Target, guanylate kinase from Eubacteriales: MENGKGLLVVVSGPAGSGKGTVNKKLLETGDFVFSVSATTRAPRPGEVDGVNYHYIGREDFEARVGRGELLEHTVYCGNYYGTLRSETEAVLASNRNLLLEIEVEGAMNIKRRYPEAVLIMLLPPSYSVLEARLRGRGTETEEVILRRMARAREELEFLPNYDYVVYNRENGVDAAAEEIRAIVTAEKHSVRRDPDAKKRFFEN

Starting nanobody, numbered sequentially along the chain: EVQLVESGGGLVQAGGSLRLFCAASGFTLSNSIVAWLRQAPGKRREWVALIQIPTLIRYADSVKDRFTISRDNAKNTVSLQMNSLKPEDTAIYFCARRESRSGALWGQGTQVTVSS

Folding the sequences together gives this model.
Amino acid sequence: MENGKGLLVVVSGPAGSGKGTVNKKLLETGDFVFSVSATTRAPRPGEVDGVNYHYIGREDFEARVGRGELLEHTVYCGNYYGTLRSETEAVLASNRNLLLEIEVEGAMNIKRRYPEAVLIMLLPPSYSVLEARLRGRGTETEEVILRRMARAREELEFLPNYDYVVYNRENGVDAAAEEIRAIVTAEKHSVRRDPDAKKRFFEN
Amino acid sequence: EVQLVESGGGLVQAGGSLRLFCAASGFTLSNSIVAWLRQAPGKRREWVALIQIPTLIRYADSVKDRFTISRDNAKNTVSLQMNSLKPEDTAIYFCARRESRSGALWGQGTQVTVSS
């Protein structure tokens, strides 16, 4: 592995895990770049092309799939979502890590196609803490809270397919972000990622 | 308080230049996706330029080769250098930073007026 190459990192987690806040902290370090997904959904008021998503037509999306221009794609609420290969390659070549914000199903597609991707599940300390965090928002109906809890159970079925778990403890956003950074640093030192290490050592 | 503040707007003669700045306070812009947009009177807001990293920069066709977007992480700013300005570049210019998959943080805008 080239010593100046970033890693493809997926951080998944249920609603209430603090994923957005942890990801924001990771971006502030400067070593992570956020992936902008392509979608066939129309932009909503306030959304910006290239900022929130790359908004493309359904036929264009399907053509890009056929040309191999997407690392992964999924269907969500009747619309396609996908990760652009060219954006991924540009980020990794710049010695920065690409942070993918995709659902667990998309993460499985990424890992299958790119076994070198690092999949991290971010969780609250327990299911009861997750429930307390969801209820503490104070703005959702019981129906919505139960639906989010049920989705969290579904997402946890994917946990055995993840590479790491990180817990976001109370007031622990900085610590969780540091643990994710430590994981990525350790992965970059993996011997399996640097097959030319011996060759480079003797190139004097 | 997190916010974006645009500056550098003003009145300029056709063919002239201006440099706009988008400054962040309360957060760090590093590697954030930042775009410049503009809105002329009576027209829809249109995208102008965006930057994520130096190798991921895009421009609208109407400003390509005249405008340059850049990032200064030490000053926590993104800037837009506008050269060879035309009267049709007259607009309020806004910067926006990605907040979430469906949300963006917007600045208040800065007026650019290009006289003929």

Every structure and every effect on binding described here is a computed prediction, not a measurement.

## Mutant 1

Problem: S30 in CDR1 grazes the target's L27, E28 and G30, while T55 in CDR2 just reaches the target's A90. What do S30K and T55I do to the starting design?

Solution: The pair is predicted to boost binding, and this mutant becomes the template for further mutations. I55 packs against the target's A90, while K30 stays peripheral. Binder L56 gains target V91, although binder N31 loses hydrogen bonds. Added hydrophobic contact with this target helix may explain the gain, but neither mutation is tested alone.

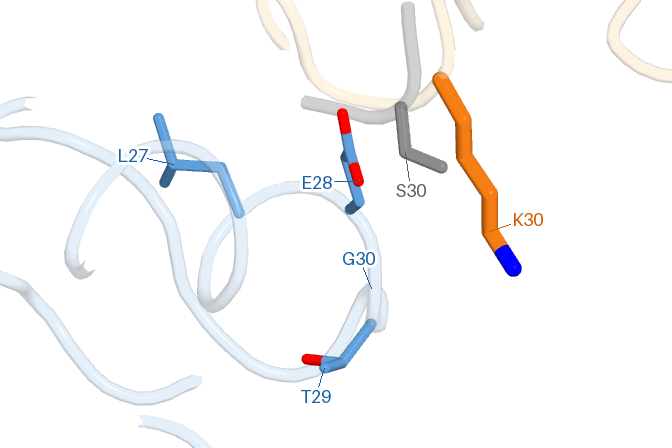
S30K beside target L27, E28, T29 and G30, with the old side chain gray, the new one orange and target residues blue. Dashes in these pictures mark polar contacts in a single prediction; some don't hold up in repeat predictions, and the text doesn't count them.

## Mutant 2

Problem: Q52 in CDR2 lies against the target's V33 and F34 and hydrogen-bonds to the F34 backbone. S102 in CDR3 skims the target's E47 and N52. How do Q52L and S102R fare?

Solution: Predicted affinity is lower, so the template stays. L52 packs against target V33 and E87, but its side chain cannot hydrogen-bond. R102 sits near the target's R44, another positive charge. Either the lost bond or the repulsion could be responsible.

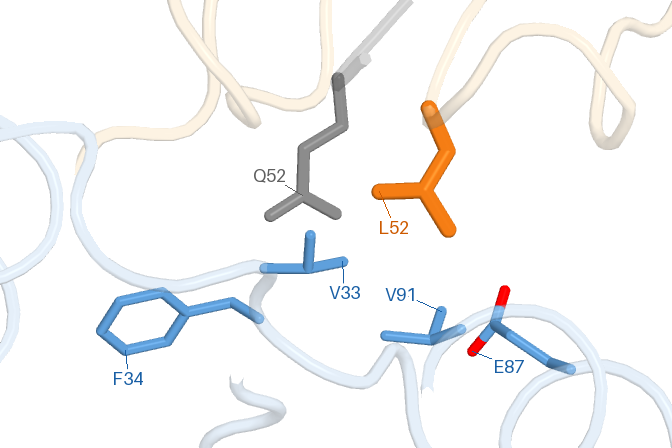
Q52L with target V33, F34, E87 and V91.

## Mutant 3

Problem: A35 in CDR1 lightly touches the target's V48 and V51, and R97 in CDR3 lies near the like-charged target K24. What follows from A35I with R97D?

Solution: This mutant ranks worse and is dropped. I35 packs against target V51 and D97 forms a salt bridge with K24, but the pose shifts. Binder I33, L50 and S100 lose their respective contacts with target V51, G50 and N52. The new interactions seem not to repay that disruption along the target loop.

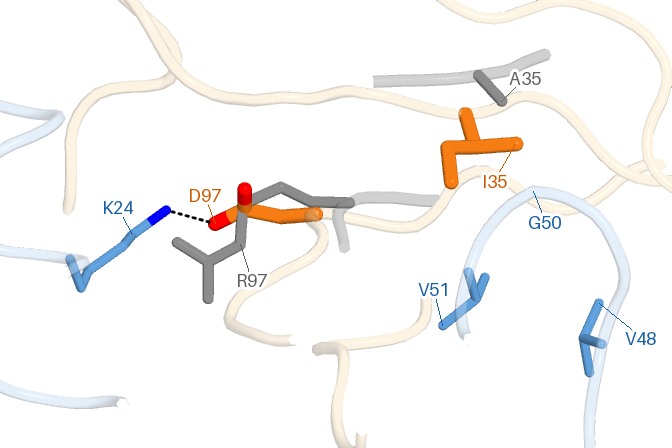
A35I and R97D with target K24, V48, G50 and V51.

## Mutant 4

Problem: R58 in CDR2 brushes the target's G50 and H54, and the backbone of S100 in CDR3 hydrogen-bonds to the target's N52. What is the effect of R58S and S100Q?

Solution: The pair is predicted to be severely damaging and is not kept. No reliable binding arrangement emerges, so contacts cannot explain the loss or assign it to either mutation.

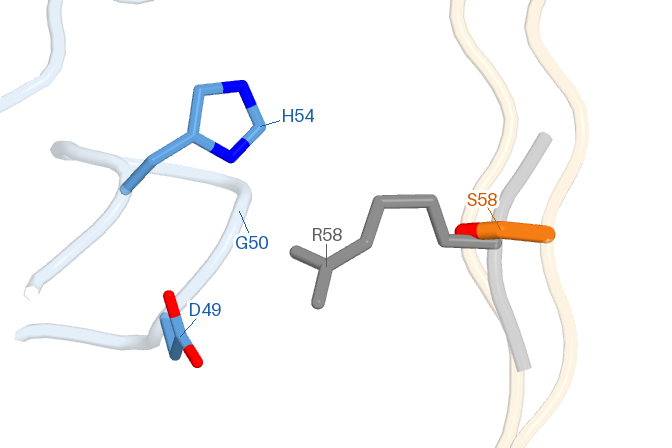
R58S with target D49, G50 and H54.

## Mutant 5

Problem: R101 in CDR3 rests on the target's Y53, hydrogen-bonds to the backbone of target E101, and bonds through its own backbone to target N52. Binder R58 still grazes target G50 and H54. How do R58W and R101L compare with the template?

Solution: The mutant is a far poorer predicted binder and is discarded. Its placement on the target is uncertain. Removing the polar side chain of R101 is a plausible cause, but the bulky tryptophan could also contribute.

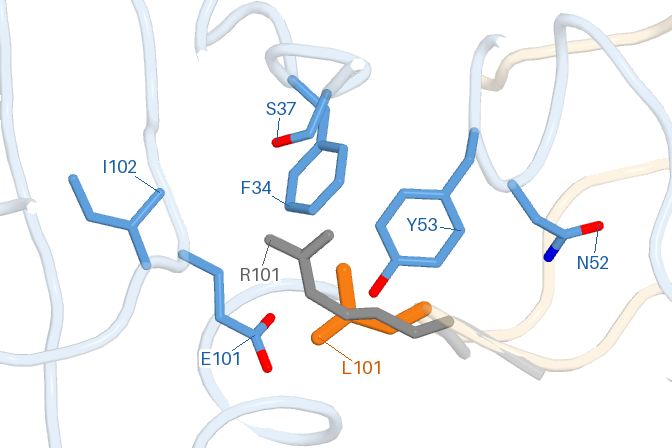
R101L with target F34, S37, N52, Y53, E101 and I102.

## Mutant 6

Problem: A104 in CDR3 makes no consistent contact with the target. What does A104V do?

Solution: Predicted affinity is higher, and A104V joins the template. V104 packs against the target's V48, suggesting that the larger hydrophobic side chain bridges a gap that alanine leaves open. Elsewhere, binder N31 regains its hydrogen bond to target R96, while some packing on target F34 is lost.

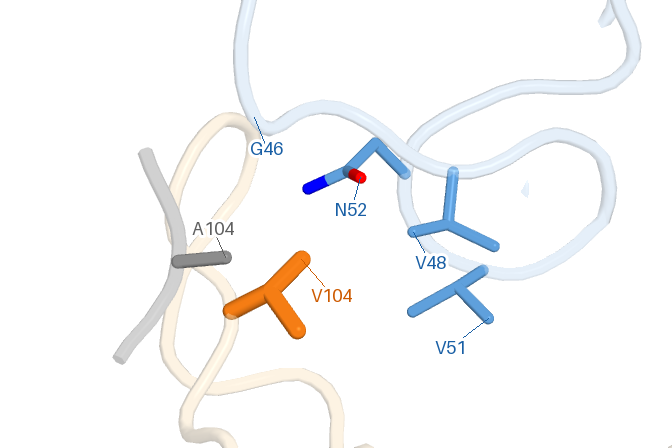
A104V with target G46, V48, V51 and N52.

## Mutant 7

Problem: In CDR2, L50 sits against the target's G50, and I53 against the target's V91 and R96. What happens with L50N and I53M?

Solution: Together they are predicted to diminish binding, and neither is kept. N50 only grazes target G50, while M53 retains the isoleucine's partners and adds target V33. Weaker packing at binder position 50 or a poorer fit of methionine could each be the cause.

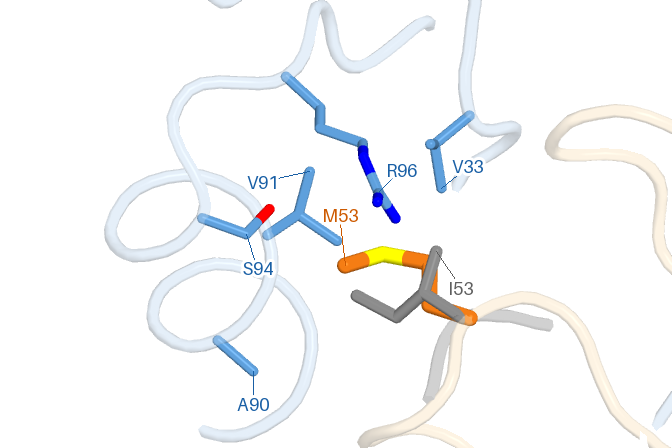
I53M with target V33, A90, V91, S94 and R96.

## Mutant 8

Problem: K30 in CDR1 now makes only glancing contact with the target's G30. How does K30Y fare?

Solution: It is predicted to be tolerated, ranking about level with the template, which keeps K30. Y30 packs against target E28, but binder N31 and I53 trade some contacts for others. These changes may cancel, or this peripheral position may matter little.

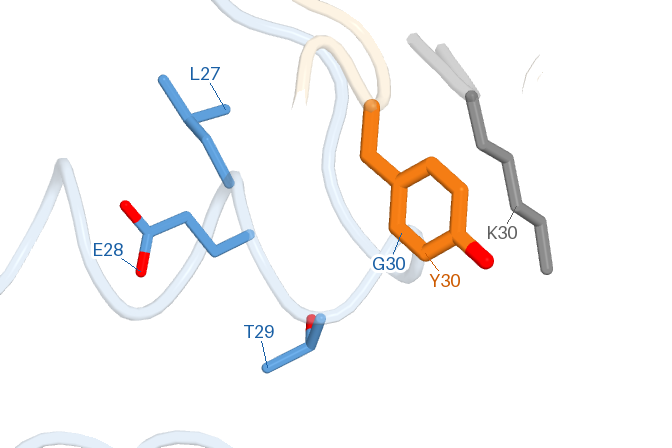
K30Y with target L27, E28, T29 and G30.

## Mutant 9

Problem: R98 in CDR3 hydrogen-bonds to the backbone of the target's S35 and lies against the target's V51. What is the result of R98F?

Solution: Predicted affinity is much lower, and the template is unchanged. F98 still packs on target V51, but its ring cannot replace the hydrogen bond. Despite some new contacts elsewhere, binder I33 and L37 lose packing, and R101 loses its bond to the target's E101 backbone. The site probably suits a flexible hydrogen-bond donor better than a rigid ring.

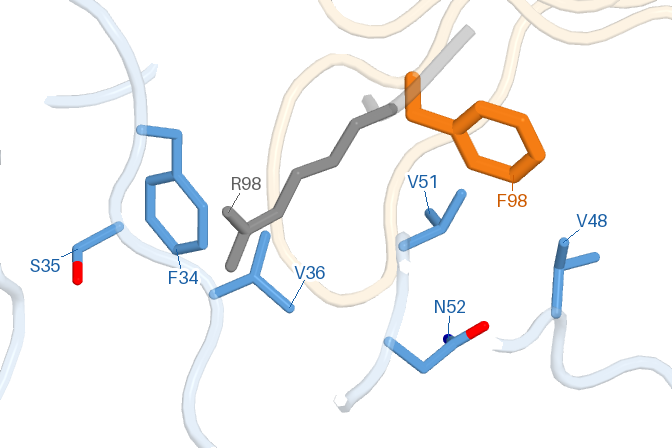
R98F with target F34, S35, V36, V48, V51 and N52.

## Mutant 10

Problem: I33 in CDR1 packs against the target's V36 and V51. R101 in CDR3 rests on target Y53 and E101, with hydrogen bonds to target N52 and E101. What do I33Y and R101K do?

Solution: The mutant ranks far worse and is set aside. Y33 exchanges target V51 for G50. K101 packs against target F34 and E101 but lacks the arginine's hydrogen bonds, and binder G103 loses its bond to target N52. Either extra bulk at position 33 or the shorter side chain at 101 may be to blame.

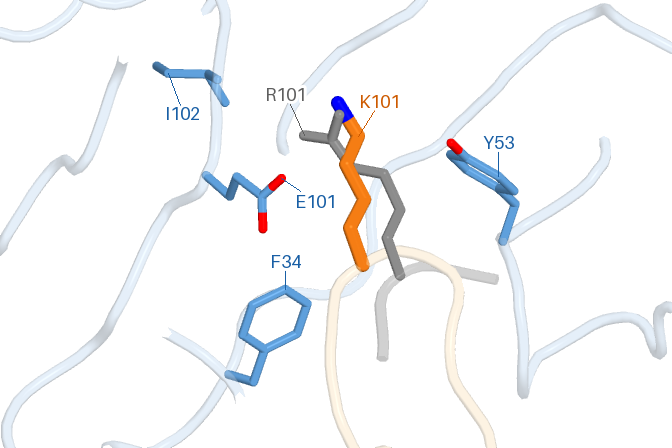
R101K with target F34, Y53, E101 and I102.

## Mutant 11

Problem: R58 in CDR2 lightly touches the target's G50, H54 and E87. What does R58L do on its own?

Solution: It is predicted to diminish binding, so R58 stays. L58 makes no lasting target contact. A short, nonpolar side chain presumably has little to offer the polar H54 and E87.

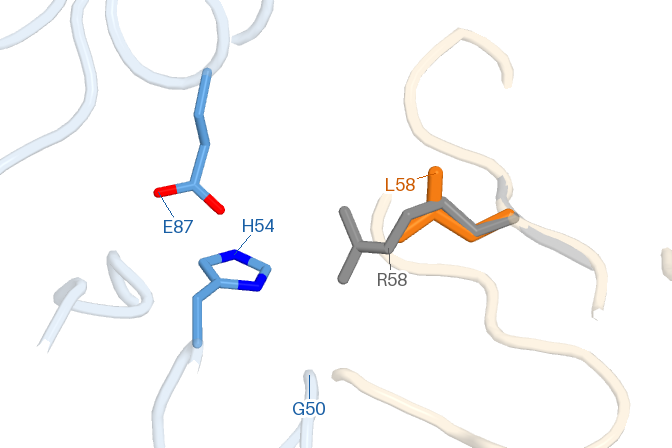
R58L with target G50, H54 and E87.

## Mutant 12

Problem: I53 in CDR2 lies against the target's V91 and R96. How does I53M fare without L50N?

Solution: This mutant is a poorer predicted binder and is not carried forward. M53 again keeps both partners and adds target V33, so the contacts do not explain the loss. Flexible methionine may cost more to hold in place than branched isoleucine. I53M could therefore account for the result of mutant 7, leaving the effect of L50N unresolved.

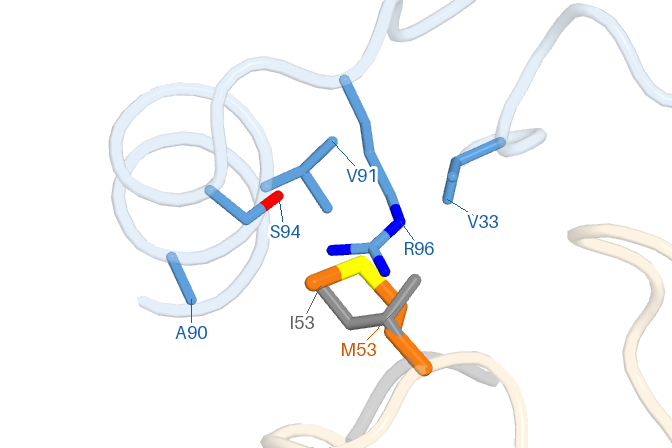
I53M with target V33, A90, V91, S94 and R96.

## Mutant 13

Problem: Binder R58 remains at the fringe of the target's G50, H54 and E87. What is the effect of R58H?

Solution: Predicted affinity is essentially unchanged, and the template keeps arginine. H58 retains a light touch on target E87. Histidine's polarity may be why it can stand in for arginine where leucine falls short.

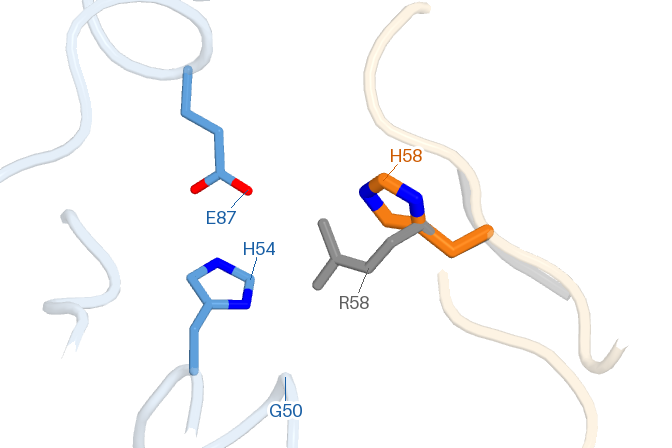
R58H with target G50, H54 and E87.

## Mutant 14

Problem: Q52 in CDR2 packs against the target's V33 and hydrogen-bonds to the backbone of target F34. What does Q52L do without S102R?

Solution: It is predicted to be damaging, and Q52 stays. L52 contacts target V33 and E87, but the bond to F34 disappears, as does the one between binder G103 and target N52. Nonpolar packing apparently cannot replace the glutamine amide, which may also explain mutant 2.

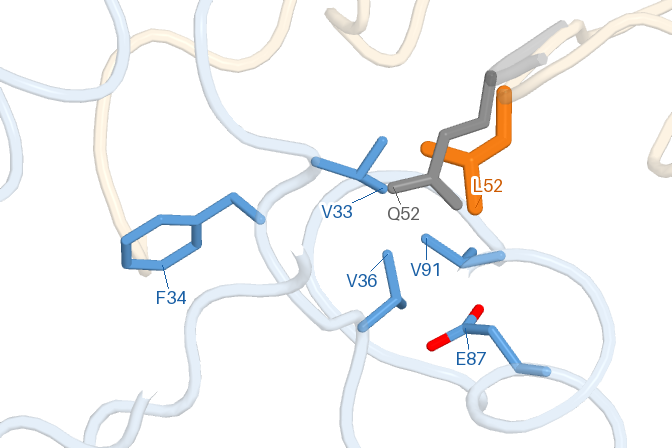
Q52L with target V33, F34, V36, E87 and V91.

## Mutant 15

Problem: The backbone of G103 in CDR3 hydrogen-bonds to the target's N52, and binder R58 skims target G50, H54 and E87. What follows from R58Q with G103T?

Solution: The pair is predicted to diminish binding sharply and is dropped. Q58 still grazes target H54 and E87, while T103 loses the bond to N52. A branched residue may disturb a loop shape that glycine allows, although the two mutations are not separated.

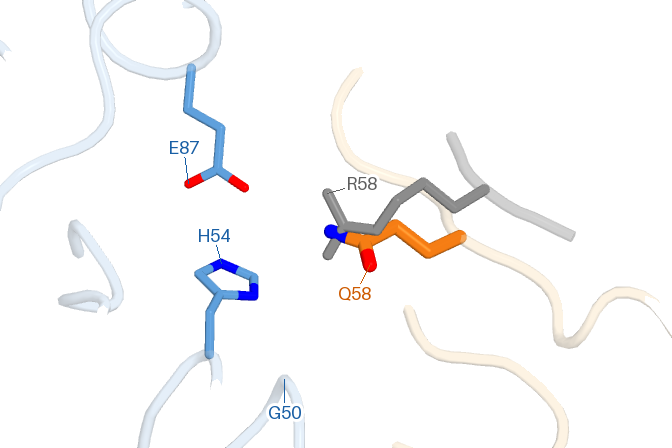
R58Q with target G50, H54 and E87.

## Mutant 16

Problem: Binder R58 has only light contact with target G50, H54 and E87, while binder R98 bonds to the target's S35 backbone and rests on target V51. How do R58Y and R98K fare?

Solution: The pair is predicted to be advantageous and enters the template. Y58 hydrogen-bonds to target E87. K98 packs against target F34 and V51 and bonds to the backbone of target V51 and N52 in place of S35. Binder Q52 leaves target V33 and F34 to bond with E87, and the backbone of binder S102 gains a bond to N52. This reorganized polar network probably underlies the gain, but neither mutation can be credited alone.

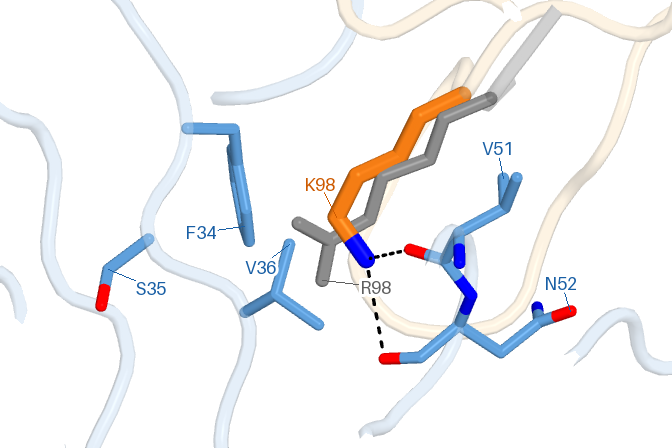
R98K with target F34, S35, V36, V51 and N52.

## What the predictions favor

The best design is mutant 16, which carries S30K, T55I, R58Y, R98K and A104V. It is a far better predicted binder than the starting nanobody, and its interface is modelled with confidence.

Final sequence: EVQLVESGGGLVQAGGSLRLFCAASGFTLKNSIVAWLRQAPGKRREWVALIQIPILIYYADSVKDRFTISRDNAKNTVSLQMNSLKPEDTAIYFCARKESRSGVLWGQGTQVTVSS

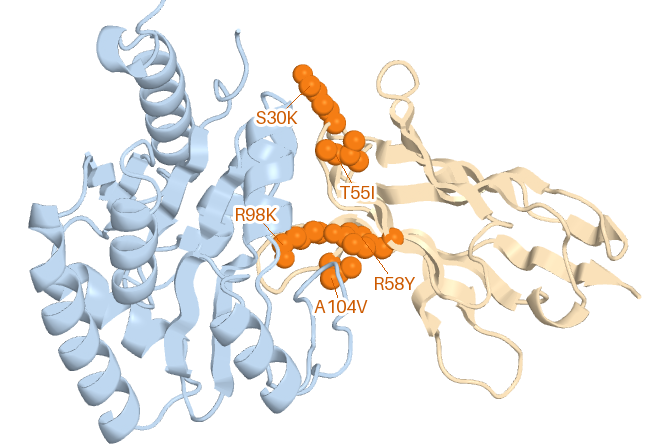
The final complex, with the target pale blue, the binder pale orange and side chains that differ from the start as orange spheres.

Along the target loop from V48 to N52, the predictions favor hydrophobic cover combined with backbone hydrogen bonds. Binder I33, L37, L50 and W106 supply the cover. Valine is preferred to alanine at binder position 104, although its packing on V48 is not evident in the final complex. Position 98 appears to need a flexible, positive hydrogen-bond donor, either lysine or arginine.

On the target helix bearing E87, A90 and V91, the predictions favor branched hydrophobic residues at binder positions 53 and 56, and possibly 55, with Q52 and Y58 as polar partners for E87. Around these patches, binder N31 bonds to target G30 and R96, while binder E99 and R101 form salt bridges with target K24 and E101, respectively.

The predictions argue against phenylalanine at binder position 98, leucine at 52 or 58, and methionine at 53. Mutations at binder I33, S100, R101 and G103 accompany large predicted losses, though only in pairs, so keeping those residues is the cautious choice. An added contact, even a salt bridge, need not raise predicted affinity when existing packing or hydrogen bonds are lost in exchange.